The target is a barstar (barnase inhibitor) domain-containing protein from Methylotuvimicrobium: MMTLTPLSTPREIRNEARRNSLHLVEIDLTGCRDKKSAMQRLSDTLSLPASFGRNWDALLDVLRDLQVDNNEQNLILMVLGADLLRRNTPEDYEILRTILEEWSAEYGPNKVTTYLFDSCG

The starting design is a 93-residue minibinder: PSEEVRRLARRLLRAVEEYARNLGDPEKAEALARAIEEIIEELRRAARELGDKELERDVRRFRGKLERLLRFKKEDFAENMIEAIKRFLEKYQ

Modelled complex:
Amino acid sequence: MMTLTPLSTPREIRNEARRNSLHLVEIDLTGCRDKKSAMQRLSDTLSLPASFGRNWDALLDVLRDLQVDNNEQNLILMVLGADLLRRNTPEDYEILRTILEEWSAEYGPNKVTTYLFDSCG
Amino acid sequence: PSEEVRRLARRLLRAVEEYARNLGDPEKAEALARAIEEIIEELRRAARELGDKELERDVRRFRGKLERLLRFKKEDFAENMIEAIKRFLEKYQ
């Protein structure tokens, strides 16, 4: 059995999720260089309604709803391809990282684990 | 519920609105941040006394919004916190 760590790779994460029937949500931000493009990608990937506010706090509310809908399952959120966001809008990248950390801390690592990768993976 | 929680939430709303208007004045903003922290702590205590788990969760989430607002000092975080407080007050009308 492979135990996921903060240093786990996307491949290792996918393999572990499959092996242990963990709920894995992948969000690919490849090519997103700013908040607007990242929010569009998030909206498309998560099939968010038009009423989604397209701001970082609204994203946190969406993530909290994922956990409610995925009651008591271990959830892994893996964000890929964040390199252009980090380079071009580093404040937005840092906010995203903080949002993911807050969401995970609210439930603990056994319920919600998050990963944020520069590469697409 | 109560009238105390609603009163504290209205105080919180006014304090965050004032903080947002003073983002360009570091000394005023810092004083308002301390006032906001105190109001959130009063809400936390009230929620614990009531044993209201939903209220405790709402207060933790206000603290999270405050932490992001204070760290990044962006107008949209202030606006989002204001809207969250307004929704909270509407829920308990």

The target site is mostly helical and acidic, with Asp57, Asp61, Glu91, Glu94, Glu102 and Glu106 alongside hydrophobic Ile95 and Ile99 and basic Lys35, Arg64 and Arg97. The binder faces it with helices 3 and 4 and their connecting loop. All structures and effects here come from prediction, not measurement. Each variant is compared with the parent sequence, meaning the best design so far.

Is p.Gly64Lys + p.Phe72Trp an upgrade over the starting design?

No, it's a large predicted downgrade. In binder helix 3, Gly64 grazes target Glu102, while Phe72 rests against target Glu94 and Ile95. The variant cannot be placed reliably. Either larger side chain might crowd the interface.

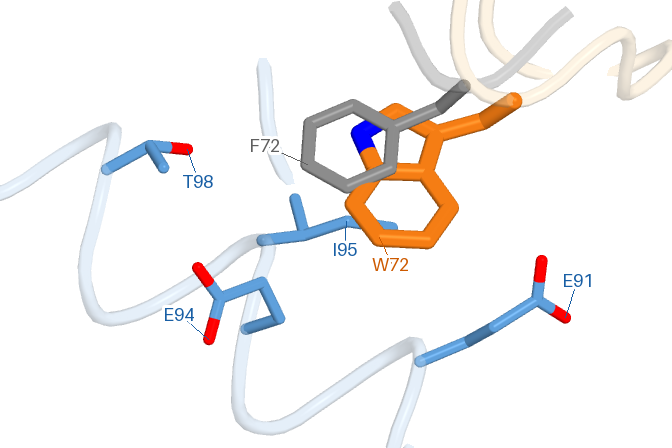
The p.Phe72Trp change is shown with the old side chain gray, the new one orange, and target residues including Glu94 and Ile95 blue. Throughout, dashed lines are the polar contacts of just the one model drawn; the discussion ignores those that don't recur across predictions.

What does p.Arg57Asn + p.Arg61Leu + p.Arg68Tyr do to affinity for the target?

It lowers predicted affinity sharply, leaving no dependable pose. Of these helix 3 arginines, Arg57 has no steady contact, but Arg61 pairs with target Glu106, and Arg68 with target Asp57 and Glu102. Losing those salt bridges is a plausible cause.

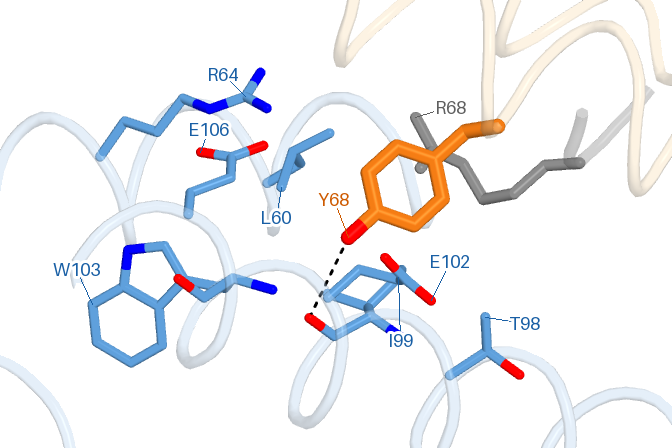
The p.Arg68Tyr change appears beside target Ile99 and Glu102.

Suppose p.Arg61Lys + p.Phe77Asn were introduced. What would happen to binding?

It would probably weaken greatly, and the binder's placement becomes uncertain. Lysine keeps the charge at position 61, whereas asparagine removes a helix 4 ring lying against target Asp57 and Ile95. That lost packing is suspect, though neither change is isolated.

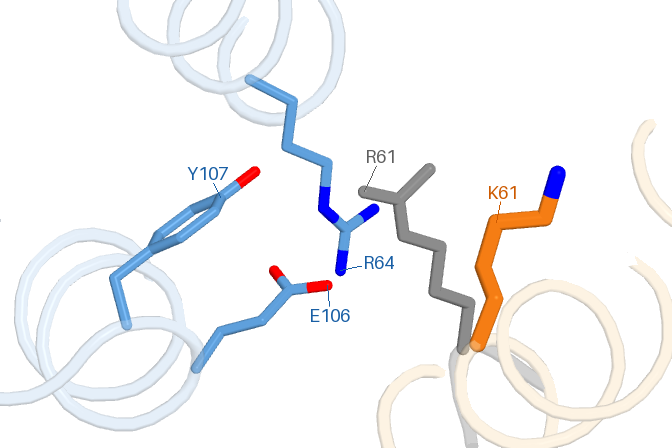
The p.Arg61Lys change is overlaid on the parent pose near target Arg64 and Glu106.

What is the expected binding outcome of p.Lys65Arg + p.Arg68Leu + p.Phe72Ala?

Probably much diminished binding, with no trustworthy pose. Binder position 65, in helix 3, stays positive, but leucine cannot make Arg68's salt bridges, and alanine offers little of Phe72's packing surface.

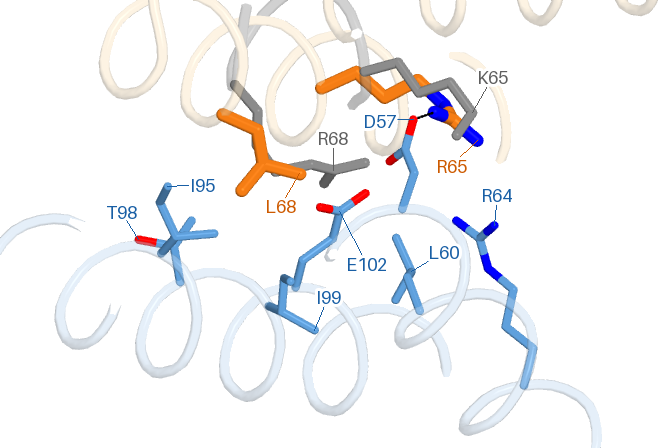
The p.Lys65Arg + p.Arg68Leu changes appear with target Asp57, Ile99 and Glu102.

Is p.Lys65Arg alone an upgrade over the parent sequence?

Yes, it's a large predicted upgrade, and it is carried forward. Arginine keeps lysine's salt bridge to target Asp57, and binder Asn80 gains a hydrogen bond to the same residue. Arginine's broader charged group may suit this acidic spot better. The previous loss therefore points to the changes at 68 and 72.

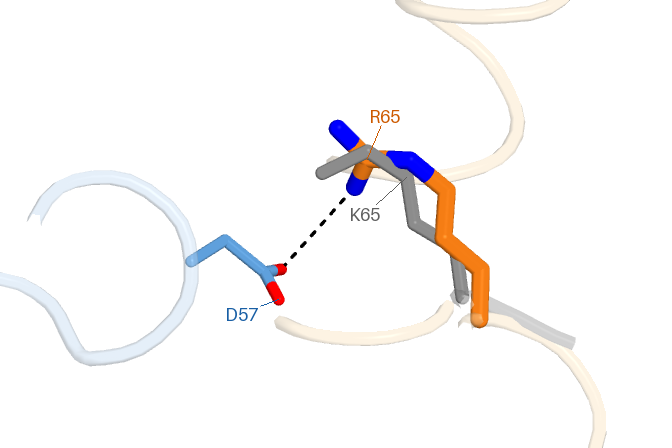
The p.Lys65Arg change is shown beside target Asp57.

What does p.Arg61His + p.Asn80Tyr do to affinity?

It raises predicted affinity, and both changes join the parent sequence. Binder Arg61 paired with target Glu106 but sat near positive target Arg64; histidine hydrogen-bonds to both, perhaps easing repulsion. In helix 4, Tyr80 trades asparagine's hydrogen bond to target Asp57 for one to target Asp61, lying across both and target Ala58. Binder Arg65 likewise shifts its salt bridge to Asp61, nearing target Arg64, while binder Arg71 loses a hydrogen bond to target Thr98. Either change could drive the gain.

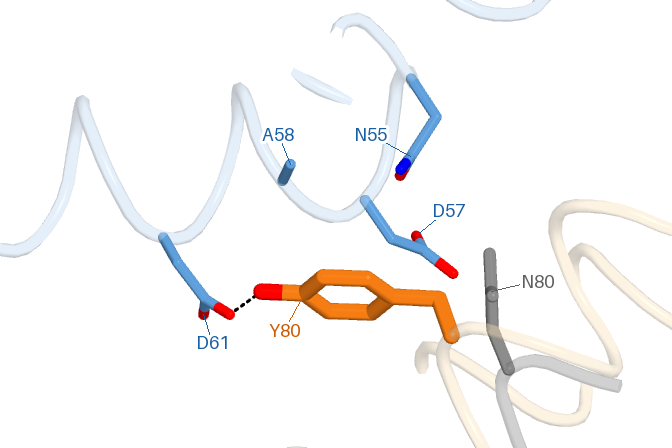
The p.Asn80Tyr change appears with target Asn55, Asp57, Ala58 and Asp61.

Suppose p.Phe77His were introduced. How would binding respond?

It would probably weaken severely. Binder Phe77 sits against target Trp56, Asp57 and Ile95, and with histidine no convincing complex emerges. A polar ring seems ill suited to this partly hydrophobic patch.

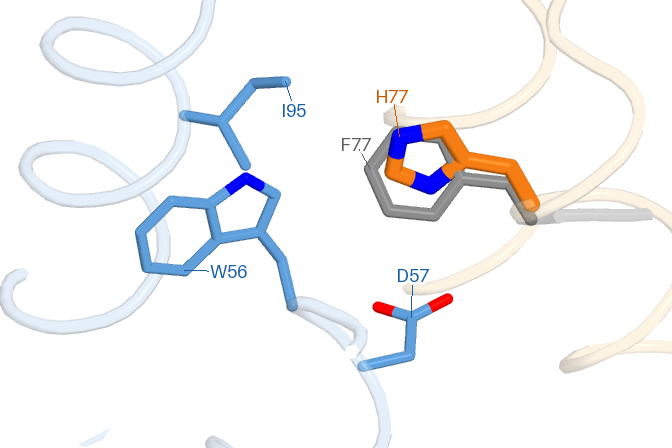
The p.Phe77His change is overlaid on the parent pose near target Trp56, Asp57 and Ile95.

What outcome is expected from p.Gly64Lys + p.Arg68Lys + p.Arg71Ala?

Probably far weaker binding, without a settled pose. The changes add bulk near target Glu102, shorten the side chain bridging target Asp57 and Glu102, and remove helix 3's salt bridge to target Glu94. Any could contribute.

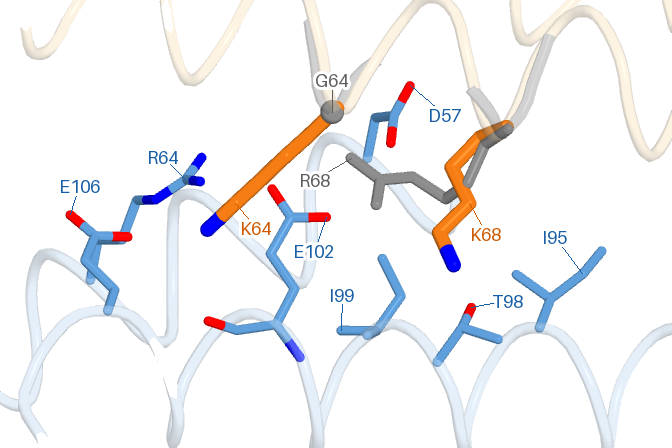
The p.Gly64Lys + p.Arg68Lys changes are overlaid on the parent pose near target Asp57 and Glu102.

Is p.Ala29Arg + p.Ala31Glu + p.Phe77Leu an upgrade over the parent sequence?

Yes, it's a predicted upgrade, and all three are kept. Binder positions 29 and 31, in helix 2, make no steady target contact before or after. Leu77 stays hydrophobic but only brushes target Asn55, Trp56, Asp57 and Ile95. Meanwhile, binder Arg65 settles against target Asp57, and binder Asp76 gains a backbone hydrogen bond with target Asn55. The smaller leucine may let its neighbors approach, though the credit cannot be divided.

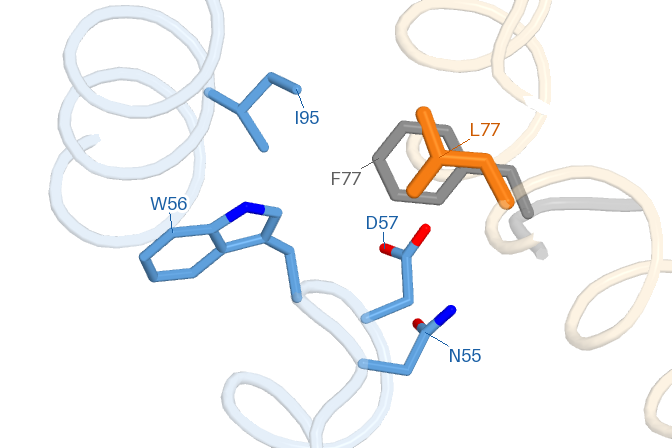
The p.Phe77Leu change appears among target Asn55, Trp56, Asp57 and Ile95.

What does p.His61Arg do to affinity?

It lowers predicted affinity. Arginine restores the salt bridge to target Glu106, but replaces histidine's hydrogen bond to target Arg64 with a close approach of like charges. This suggests that a neutral polar residue fits better beside these oppositely charged partners.

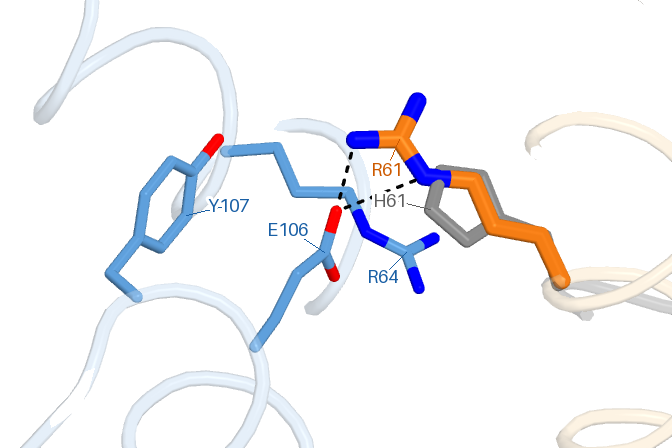
The p.His61Arg change is shown with target Arg64, Glu106 and Tyr107.

Suppose the binder carried p.Phe72Leu + p.Lys74Arg + p.Leu77Asp. What would happen?

Binding would probably fall steeply, and no reliable arrangement is found. Arginine could in principle preserve loop residue Lys74's salt bridge to target Glu91. However, position 72 loses its ring, and Asp77 would bring negative charge near target Asp57 and hydrophobic Ile95, both plausible penalties.

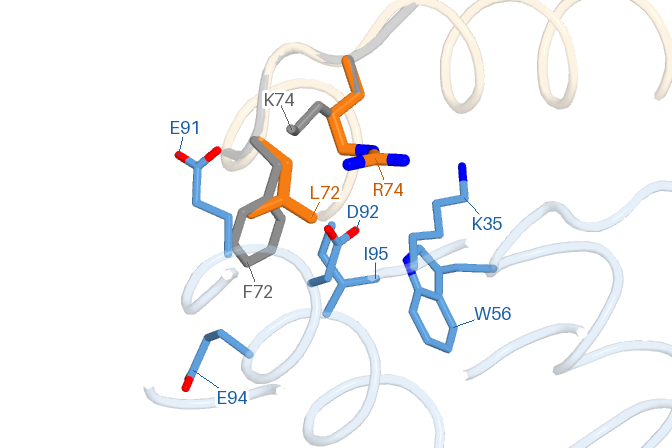
The p.Phe72Leu + p.Lys74Arg changes are overlaid on the parent pose near target Glu91, Glu94 and Ile95.

What is the expected outcome of p.Arg71Met + p.Phe72Tyr?

Probably greatly diminished binding. Methionine loses Arg71's salt bridge to target Glu94 and finds no steady partner. Tyr72 lies against target Glu91 and Ile95 instead of Glu94 and Ile95, and binder Lys74 also meets Ile95. Letting go of Glu94 may outweigh any relief from Arg71's closeness to target Arg97.

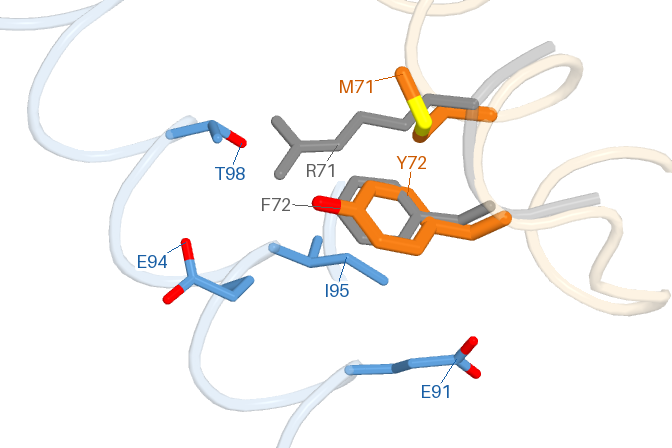
The p.Arg71Met + p.Phe72Tyr changes appear with target Glu91, Glu94 and Ile95.

Is p.Phe72Lys + p.Asp76Tyr an upgrade?

No, it's a large predicted downgrade, with the pose unresolved. Lysine puts a charge where Phe72 covered target Ile95, and tyrosine removes helix 4's salt bridge from Asp76 to target Lys35. Either might be responsible.

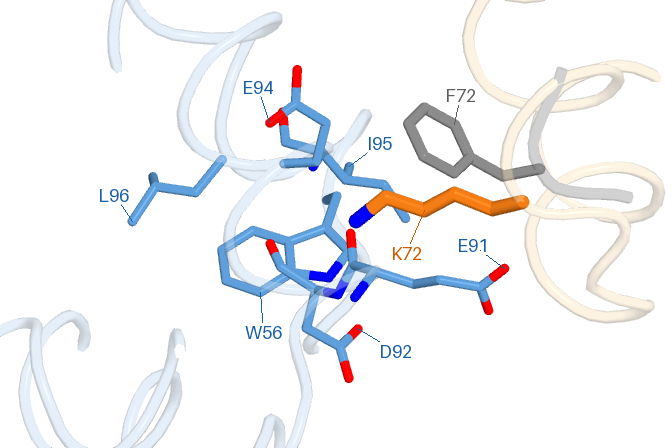
The p.Phe72Lys change is overlaid on the parent pose near target Glu94 and Ile95.

What does p.His61Arg + p.Tyr80Asp do to affinity?

It lowers predicted affinity considerably. Binder Arg61 again meets target Arg64, now without bridging to target Glu106. Asp80 retains only tyrosine's packing against target Asn55 and sits near like-charged target Asp57. Binder Arg65 regains its bridge to Asp57, but binder Lys74 and Asp76 lose their bonds to target Glu91 and Asn55, respectively. Since p.His61Arg alone costs less, Asp80 appears to add harm.

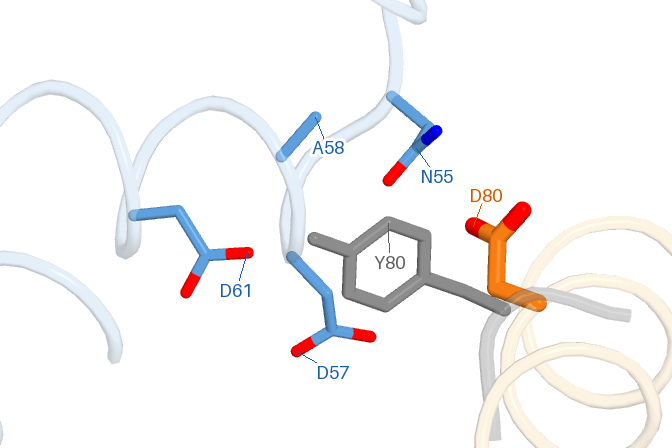
The p.Tyr80Asp change is shown with target Asn55, Asp57, Ala58 and Asp61.

Suppose p.Arg71Ile + p.Asp76Leu were introduced. What would happen to binding?

It would probably weaken drastically, and the binder has no clear placement. Hydrophobic side chains cannot replace the salt bridges to target Glu94 and Lys35, which suggests that at least one of those pairings matters.

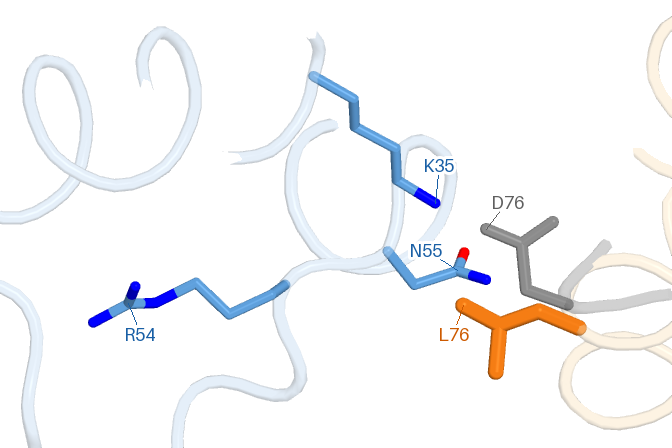
The p.Asp76Leu change is overlaid on the parent pose near target Lys35 and Asn55.

What binding outcome is expected from p.Arg68Ile?

Probably much weaker binding, with no credible pose. Binder Arg68 spans target Asp57 and Glu102 while resting on target Ile99. Isoleucine offers hydrophobic surface without the charge or reach, which apparently is not enough.

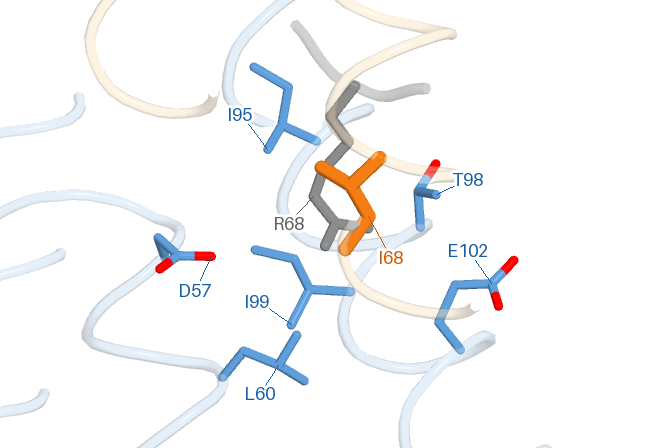
The p.Arg68Ile change appears with target Asp57, Ile99 and Glu102.

Is p.Arg65Tyr an upgrade over the parent sequence?

No, it's a predicted downgrade. Tyrosine still lies against target Asp57, but the salt bridge to target Asp61 becomes a hydrogen bond. That charge pairing seems worth more than escaping target Arg64's repulsion or adding binder Lys74's contact with target Ile95.

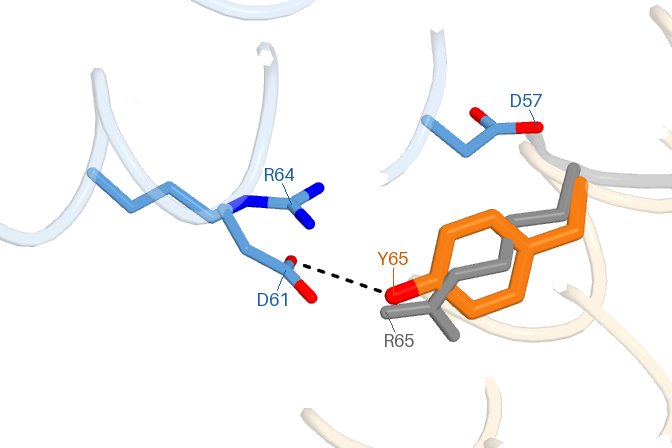
The p.Arg65Tyr change is shown with target Asp57, Asp61 and Arg64.

What does p.Gly64Asn do to affinity?

It lowers predicted affinity sharply. Where glycine hardly reaches target Glu102, asparagine presses against it and forms a hydrogen bond, so the contacts do not explain the loss. Helix 3 may lack comfortable room for this side chain.

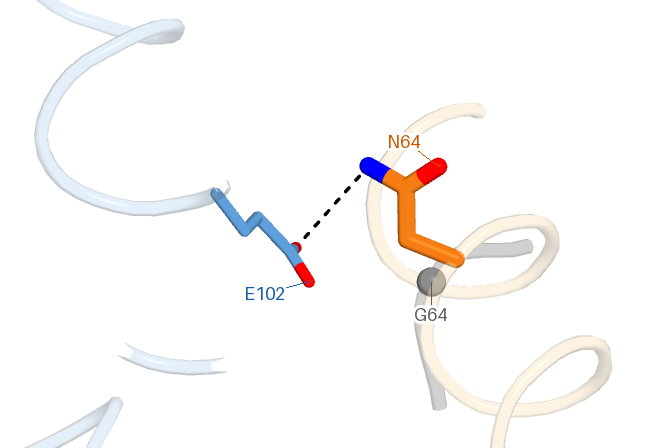
The p.Gly64Asn change appears beside target Glu102.

Suppose p.Arg68Glu + p.Leu77Val were introduced. How would binding fare?

It would probably weaken greatly, and no firm pose remains. Glu68 would face target Asp57 and Glu102 with their own charge, while valine shortens Leu77's already light reach toward target Trp56 and Ile95. The charge reversal is a likely cause, though it is not isolated.

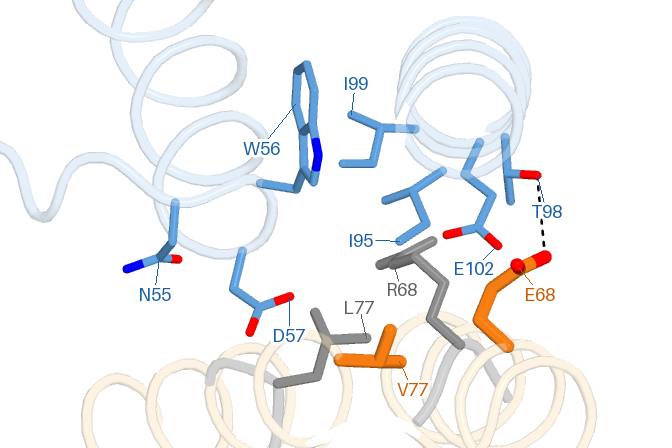
The p.Arg68Glu + p.Leu77Val changes appear with target Trp56, Asp57, Ile95 and Glu102.

Which design comes out best overall?

It carries p.Ala29Arg + p.Ala31Glu + p.Arg61His + p.Lys65Arg + p.Phe77Leu + p.Asn80Tyr, has a confidently modelled interface, and is predicted to bind far better than the start.

Its sequence is: PSEEVRRLARRLLRAVEEYARNLGDPEKREELARAIEEIIEELRRAARELGDKELERDVRHFRGRLERLLRFKKEDLAEYMIEAIKRFLEKYQ

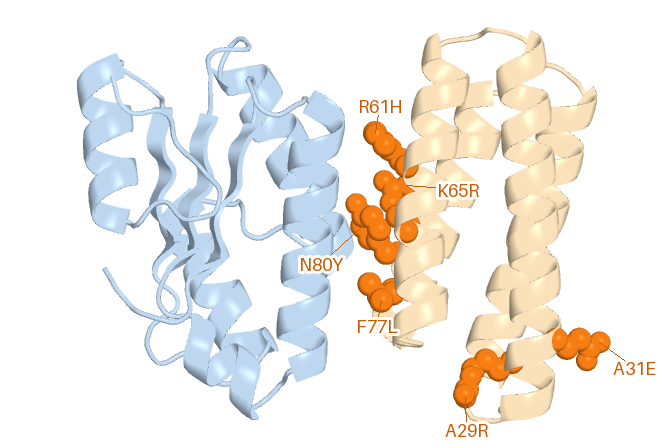
The final complex shows the target in pale blue, the binder in pale orange, and side chains that differ from the start as orange spheres.

What does this target want from a binder?

The predictions favor helix 3 arginines facing its acidic residues: binder Arg68 between target Asp57 and Glu102, and binder Arg65 against target Asp57 and Asp61. They prefer histidine to arginine at binder position 61, beside target Arg64 and Glu106. Single changes support all three choices.

With less certainty, because the changes came in groups, they favor binder Phe72 on target Ile95, a broad, hydrogen-bonding Tyr80 reaching target Asp61, and a hydrophobic residue such as leucine at 77. Salt bridges from binder Arg71, Lys74 and Asp76 to target Glu94, Glu91 and Lys35, respectively, complete the modelled interface.

The predictions argue against enlarging binder Gly64, replacing Arg68 or Phe72, making position 77 polar, or putting an acid at 80. Added contacts alone, as Asn64 shows, do not ensure better predicted binding.